Mutating a nanobody against a Lachnospiraceae anti-sigma factor antagonist

A tyrosine on one helix of this Lachnospiraceae anti-sigma factor antagonist lay at the centre of the site, within reach of all three binding loops (CDRs) of the starting nanobody. All structures and outcomes described here were computed, and none was measured.

Target sequence: METTWEVKGEDLFVGISGKLDTMNAMDLDEKFNDIPDEVRNIYFDLDGLIYIASAGLRVLYWANEYTEEKGGTAVLRNVSAEVLEILKITGFKDFVNIE

Starting nanobody: QVQLQESGGGLVQAGGSLTLSCAVSGLTSSTFEVGWFRQAPGKEREFVAAILWRVQFAYYTDSVKGRFTISRDNAKNTVFLQMNSLKPEDTAVYYCAANTRPRASSGKSPEDYDYWGQGTQVTVSS

Predicted structure:
């Protein structure tokens, strides 16, 4: 799994490619402990993401609630057909914002 | 103050069905997860099922898949565990619990849960 992490003012941009399996999701989760206080919005660029495990879905669940508490939004971009199907069958498609 | 109260336990014949309820109060956030655990005599508390409240995403321990269904009713702040095809090995005290800050780690360990109900006895006779 490869990730990118960039803060621009109130926005956090997170790029994720490869497989967001259980171990990779836990590593990403640790990074979210370090989000600067001014961040209100999180933009996930999922170009190249081919798989997401339950732990990855739980990270998205947390991120969505985090941004809502800050008065902002979490958004998924460049979602592959394979990942979108996972989001549909797990009930997350209507919970997360997908562009 | 978060409180959880189980009900619906009792004695049932093998092959029968039972519905447990968990009334949840005092939660100030929608990010929580509600889980069911069980503890048989002489054993440690083990995971049964859990549901992420906002997405209604449910998951189960292998031995209950296809027999047990966890669900929720937002209007009544209640979580249900429908238990079908009950077996004597399902005999245990059943606990509901709340994890108020779900993270990447699964909600399958008792240590993941912050608040616990008092438990309700389920006894399955052969």
């Amino acid at each position: 799994m490869e990730t990118t992490w960039e803060v621009k003012g109130e926005d956090l941009f997170v790029g994720i490619s490869g497989k967001l399996d259980t171990m990779n999701a836990m590593d990403l989760d640790e990074k979210f402990n370090d989000i600067p206080d001014e961040v209100r919005n999180i933009y996930f660029d999922l170009d190249g993401l081919i798989y997401i495990a339950s732990a990855g879905l739980r990270v998205l669940y947390w991120a969505n609630e985090y941004t809502e508490e800050k008065g902002g939004t979490a958004v998924l971009r460049n979602v592959s057909a394979e990942v979108l199907e996972i989001l549909k069958i797990t009930g997350f498609k209507d919970f997360v914002n997908i562009e | 103050q978060v409180q959880l109260q189980e009900s619906g336990g009792g004695l049932v014949q093998a092959g029968g069905s039972l519905t447990l309820s968990c009334a949840v109060s005092g939660l100030t956030s929608s990010t929580f997860e509600v889980g069911w655990f069980r503890q048989a005599p002489g054993k440690e508390r083990e995971f049964v099922a859990a549901i992420l409240w906002r997405v209604q995403f449910a998951y189960y321990t292998d031995s209950v898949k296809g027999r047990f269904t966890i669900s929720r009713d937002n209007a009544k702040n209640t979580v249900f565990l429908q238990m079908n095809s009950l077996k004597p090995e399902d005999t245990a005290v059943y606990y509901c619990a709340a994890n108020t800050r779900p993270r990447a780690s699964s909600g399958k360990s008792p240590e993941d849960y912050d608040y616990w109900g008092q438990g309700t006895q389920v006894t399955v006779s052969s």

Numbering runs sequentially along each chain, without an antibody scheme. On the target, that tyrosine, Tyr61, shared its helix with Arg58 and Trp62, while Phe92 and Phe95 offered a hydrophobic loop nearby. Each candidate was compared with the parent sequence, the best design up to that point.

The first mutation, A104G in CDR3, was expected to reduce affinity. Alanine had rested against target Met26 and Asp29, whereas glycine made only a backbone hydrogen bond to Asp29. New polar bonds apparently did not repay the lost packing.

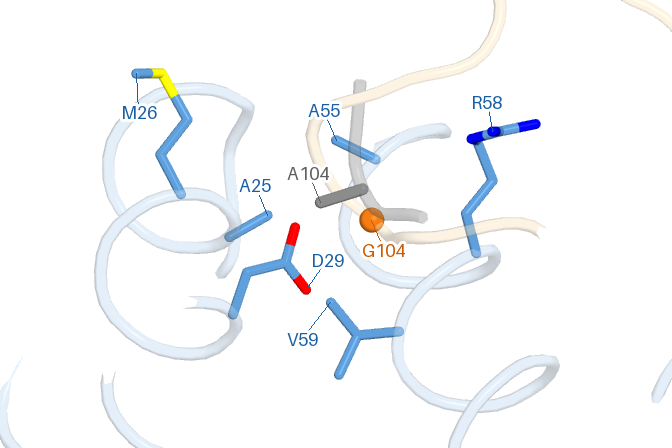
A104G near target Met26 and Asp29, with the old side chain gray, the new residue orange and target residues blue. Here and below, any dashes link polar atoms that lie close in one sampled model; the text counts only contacts that most of the models share.

A104P with K108E, both in CDR3, left predicted affinity about the same. Proline gave up target Met26 but reached the target's Phe32, Arg58, Val59 and Trp62, while position 108 engaged the target with neither charge. The broader contact brought the pair no net gain.

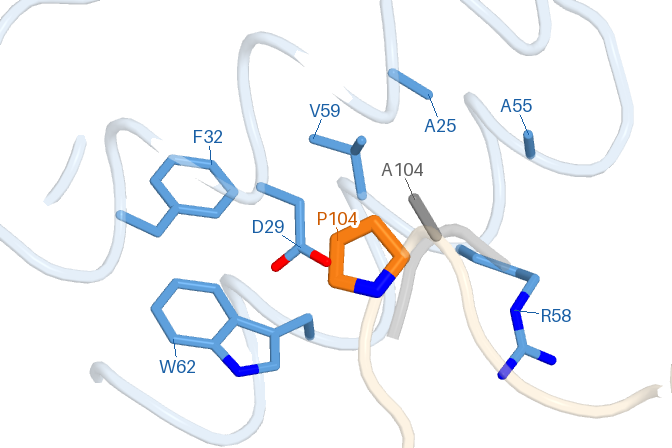
A104P among target Asp29, Phe32, Arg58 and Trp62.

With E33W in CDR1, predicted affinity fell sharply. Glutamate had formed a salt bridge with target Arg58, and the bulky, neutral tryptophan found no lasting partner, suggesting that this charge pairing mattered.

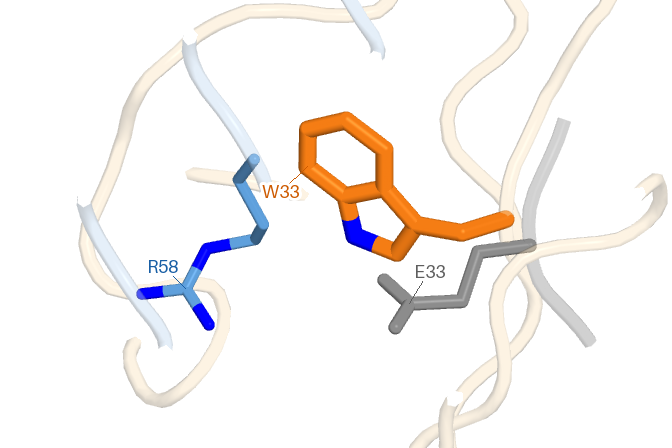
E33W beside target Arg58.

Combining R54I in CDR2 with R103G in CDR3 was predicted to be very harmful. Arg54 had lain against target Tyr61 and Phe95 and paired with Glu68; Arg103 had bonded to target Asp29, Asn33 and Arg58. The candidate could not be placed reliably, and neither mutation could be singled out.

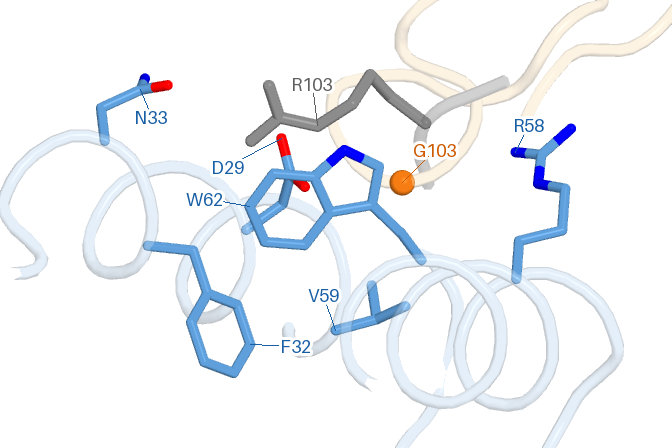
R103G near target Asp29, Asn33 and Trp62.

Y59A in CDR2 together with R103N was predicted to be harmless. Alanine lost the tyrosine's hydrogen bond to target Arg58. Asparagine lost the salt bridge to target Asp29, but still touched Asp29 and Trp62 and kept the backbone bond to Arg58. Neither original side chain seemed indispensable.

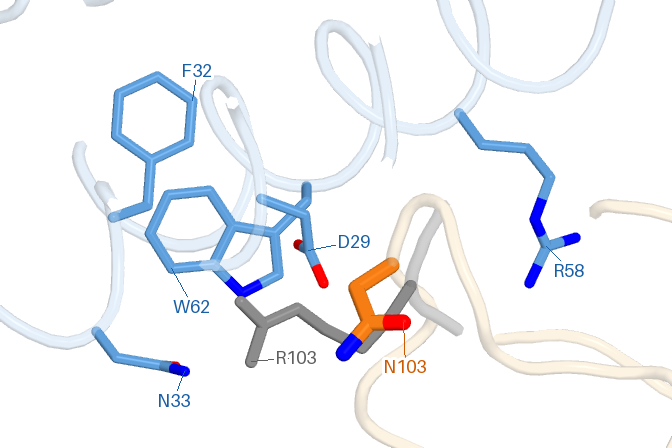
R103N near target Asp29, Arg58 and Trp62.

The conservative mutation E33D was expected to reduce affinity greatly. Aspartate still formed the salt bridge with target Arg58, so charge alone was insufficient. Binder Phe57 lost touch with target Phe92, as it had with E33W, hinting that glutamate's length let the bridge form without displacing CDR2.

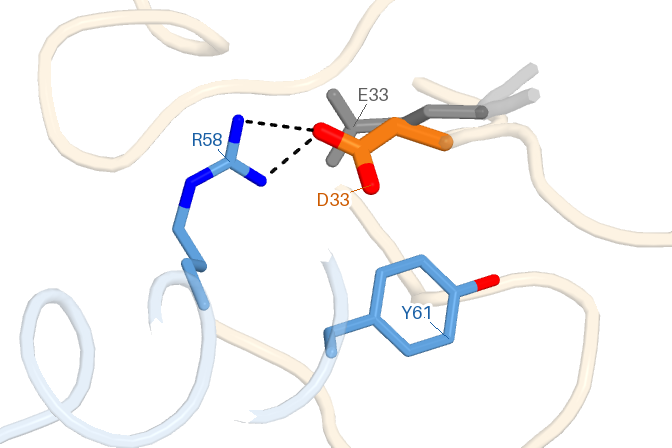
E33D beside target Arg58 and Tyr61.

Predicted affinity also fell steeply with L52A in CDR2. Leucine had spanned target Tyr61 and Phe92, but alanine reached only Tyr61, and binder Arg54 stopped packing against that ring. The smaller side chain probably left a hydrophobic space underfilled.

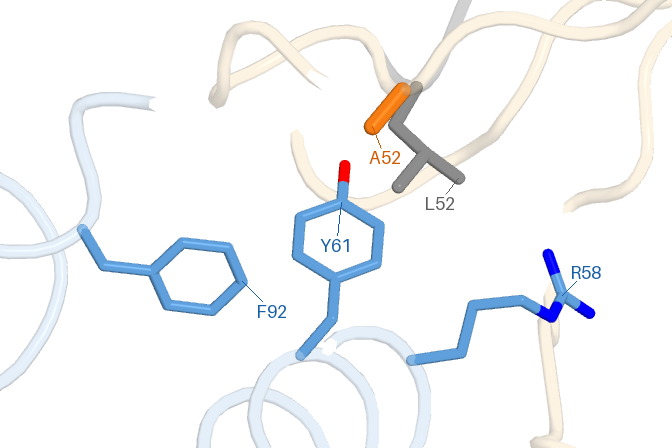
L52A near target Tyr61 and Phe92.

L52Y, paired with S105G in CDR3, was predicted to be strongly harmful. Tyrosine met target Arg58 and Tyr61 but missed Phe92, and glycine lost serine's backbone bond to Arg58. Binder Glu33 lost its salt bridge, and binder Phe32 and Arg54 their backbone bonds to Tyr61. Crowding by the ring was plausible, although the glycine may have contributed.

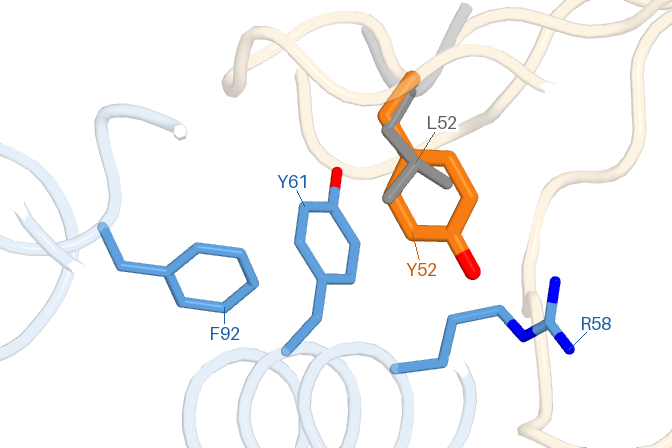
L52Y among target Arg58, Tyr61 and Phe92.

G107A in CDR3 made little difference to predicted affinity. Both residues merely grazed target Arg58, so the added methyl group presumably had little to engage.

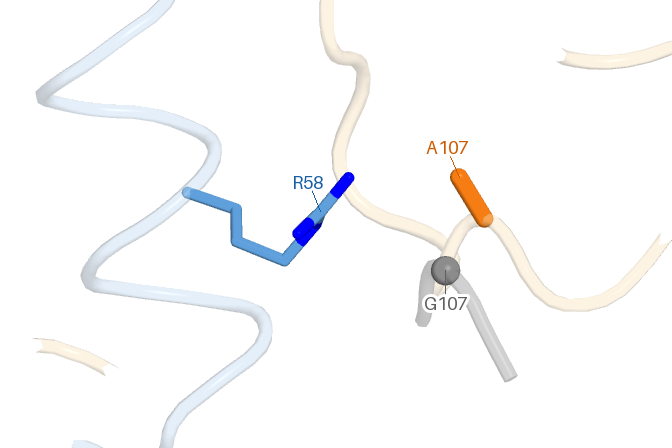
G107A near target Arg58.

Predicted affinity rose with T31I in CDR1 plus A104P, and this candidate became the parent sequence. Isoleucine gave up threonine's contact with target Glu65, while neighbouring binder Phe32 gained packing against Arg58, Tyr61 and Trp62. Proline left target Met26, nestled against the target's Asp29, Phe32 and Trp62, and made a backbone bond to Arg58. Better nonpolar packing may explain the gain, but neither mutation was tested alone, and proline had brought no benefit alongside K108E.

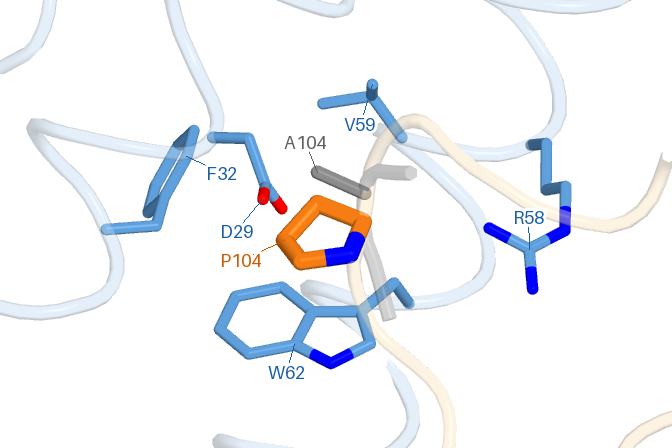
A104P near target Asp29, Phe32 and Trp62, with the old binder laid onto the new pose.

F32E in CDR1 with R103T was expected to reduce affinity severely. The binder's phenylalanine had covered target Arg58, Tyr61, Trp62 and Glu65. Glutamate hydrogen-bonded to Tyr61 but lost most of that packing and brought a like charge close to Glu65. Threonine also gave up the salt bridge to target Asp29, though the earlier tolerance of asparagine made position 32 the likelier cause.

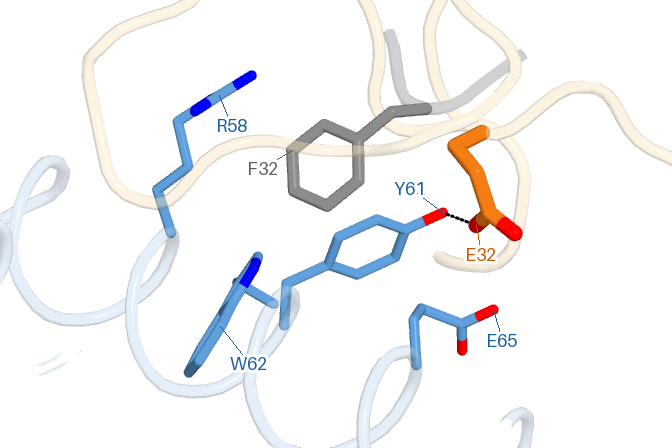
F32E among target Tyr61, Trp62 and Glu65.

For F32Y with S105R, predicted affinity fell. Tyrosine retained target Tyr61, Trp62 and Glu65 but lost Arg58. Arginine traded serine's contacts with target Ala25, Met26 and Asp29 for a backbone bond to Arg58, and binder Pro102 came away from Trp62. Either larger side chain could have disturbed the fit.

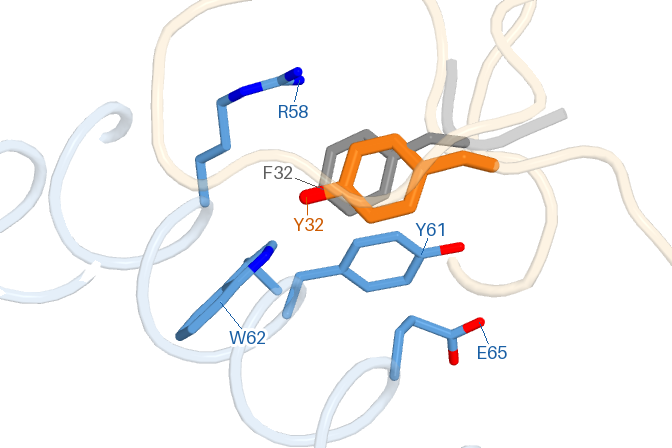
F32Y among target Arg58, Tyr61, Trp62 and Glu65.

N99D in CDR3 was predicted to be harmless. Asparagine had only brushed target Arg58, whereas aspartate formed a salt bridge with it. The cost of stripping water from the new charge may have cancelled any benefit.

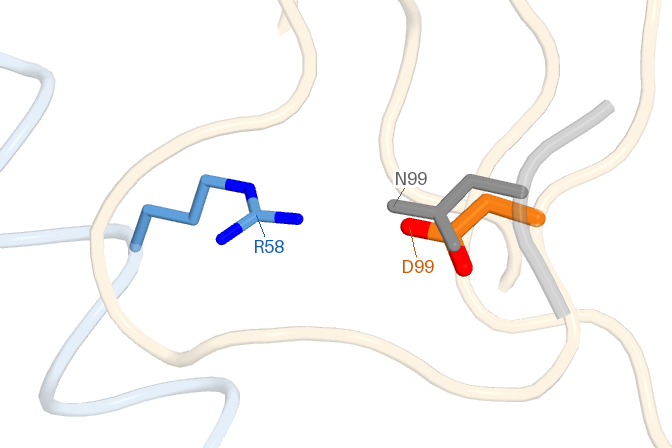
N99D beside target Arg58.

Q56G in CDR2 was expected to enhance affinity greatly, and it joined T31I and A104P in the parent sequence. Neither glutamine nor glycine held a contact with the target, so direct interactions did not explain the gain. Elsewhere, binder Leu52 and Tyr59 engaged target Arg58, and binder Arg101 paired with Glu69, while Arg103 released Asp29. Glycine's backbone freedom may have let the loop settle more favorably.

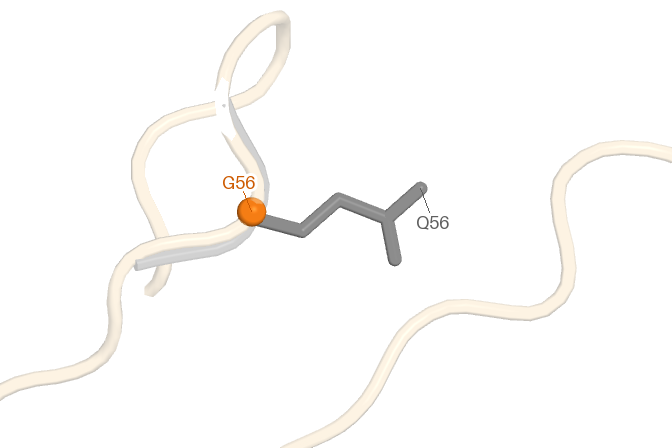
Q56G, with no target residue close enough to be drawn.

Predicted affinity dropped heavily with F57K in CDR2 plus R103L. Phenylalanine had lain against target Ser54, Leu57, Thr90 and Phe92, and arginine had hydrogen-bonded to target Asn33. No dependable binding arrangement emerged. Lysine would probably suit that largely nonpolar patch poorly, but its effect was not separated from leucine's.

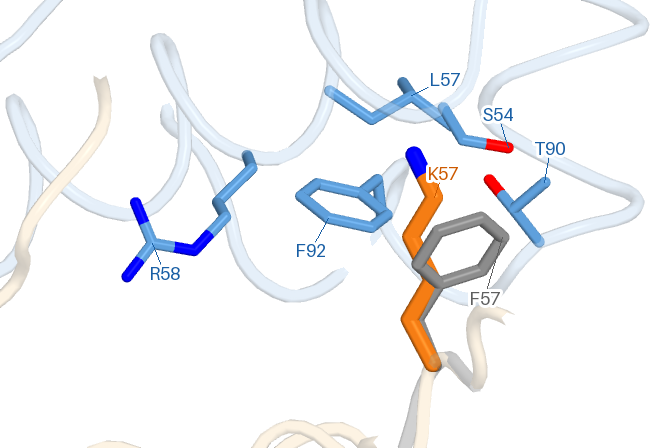
F57K near target Ser54, Leu57, Thr90 and Phe92, with the variant laid onto the earlier design's pose.

V55F in CDR2 was predicted to be very harmful. Phenylalanine touched the same target residues as valine: Tyr61, Gly91, Phe92 and Phe95. However, binder Arg54 lost its packing against Tyr61 and binder Phe57 its contact with Phe92, suggesting that the ring pushed its neighbours aside.

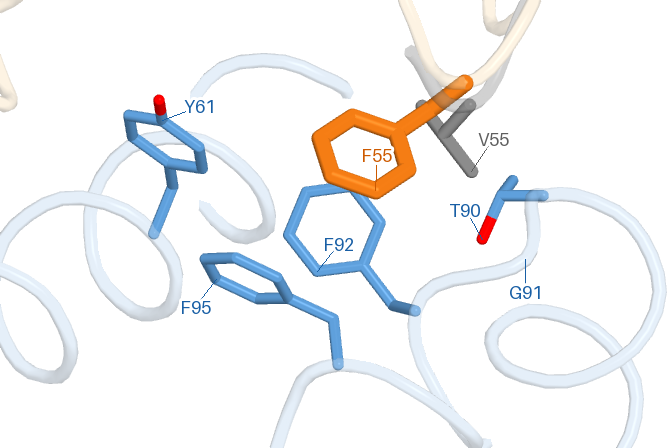
V55F among target Tyr61, Phe92 and Phe95, with the old binder laid onto the new pose.

The best design overall carried T31I, Q56G and A104P. Its predicted affinity was far above that of the starting nanobody, and its interface was modelled with confidence.

Final nanobody: QVQLQESGGGLVQAGGSLTLSCAVSGLTSSIFEVGWFRQAPGKEREFVAAILWRVGFAYYTDSVKGRFTISRDNAKNTVFLQMNSLKPEDTAVYYCAANTRPRPSSGKSPEDYDYWGQGTQVTVSS

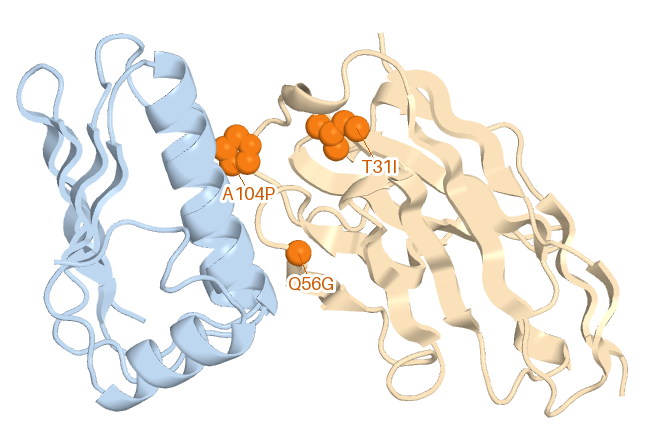
The final complex, with the target pale blue, the binder pale orange and the side chains that differ from the start as orange spheres.

The predictions favor a binder that surrounds target Tyr61 and the adjoining Phe92 and Phe95 with closely fitted hydrophobic side chains, leucine at binder position 52 and valine at 55, and that meets target Arg58 with glutamate at 33. Glycine is favored at 56, although it makes no contact. Paired mutations lend less certain support to binder Phe32 against target Tyr61 and Trp62, Arg54 reaching Glu65 and Glu68, Phe57 beside Thr90 and Phe92, and Pro104 in company with Ile31. Binder positions 99 and 107 tolerated small changes, and a salt bridge to target Asp29 appeared optional. The predictions disfavor shortening or replacing the acid at 33, shrinking 52 or 104 and enlarging 55, and, more tentatively, placing a ring at 52 or a charge at 32 or 57.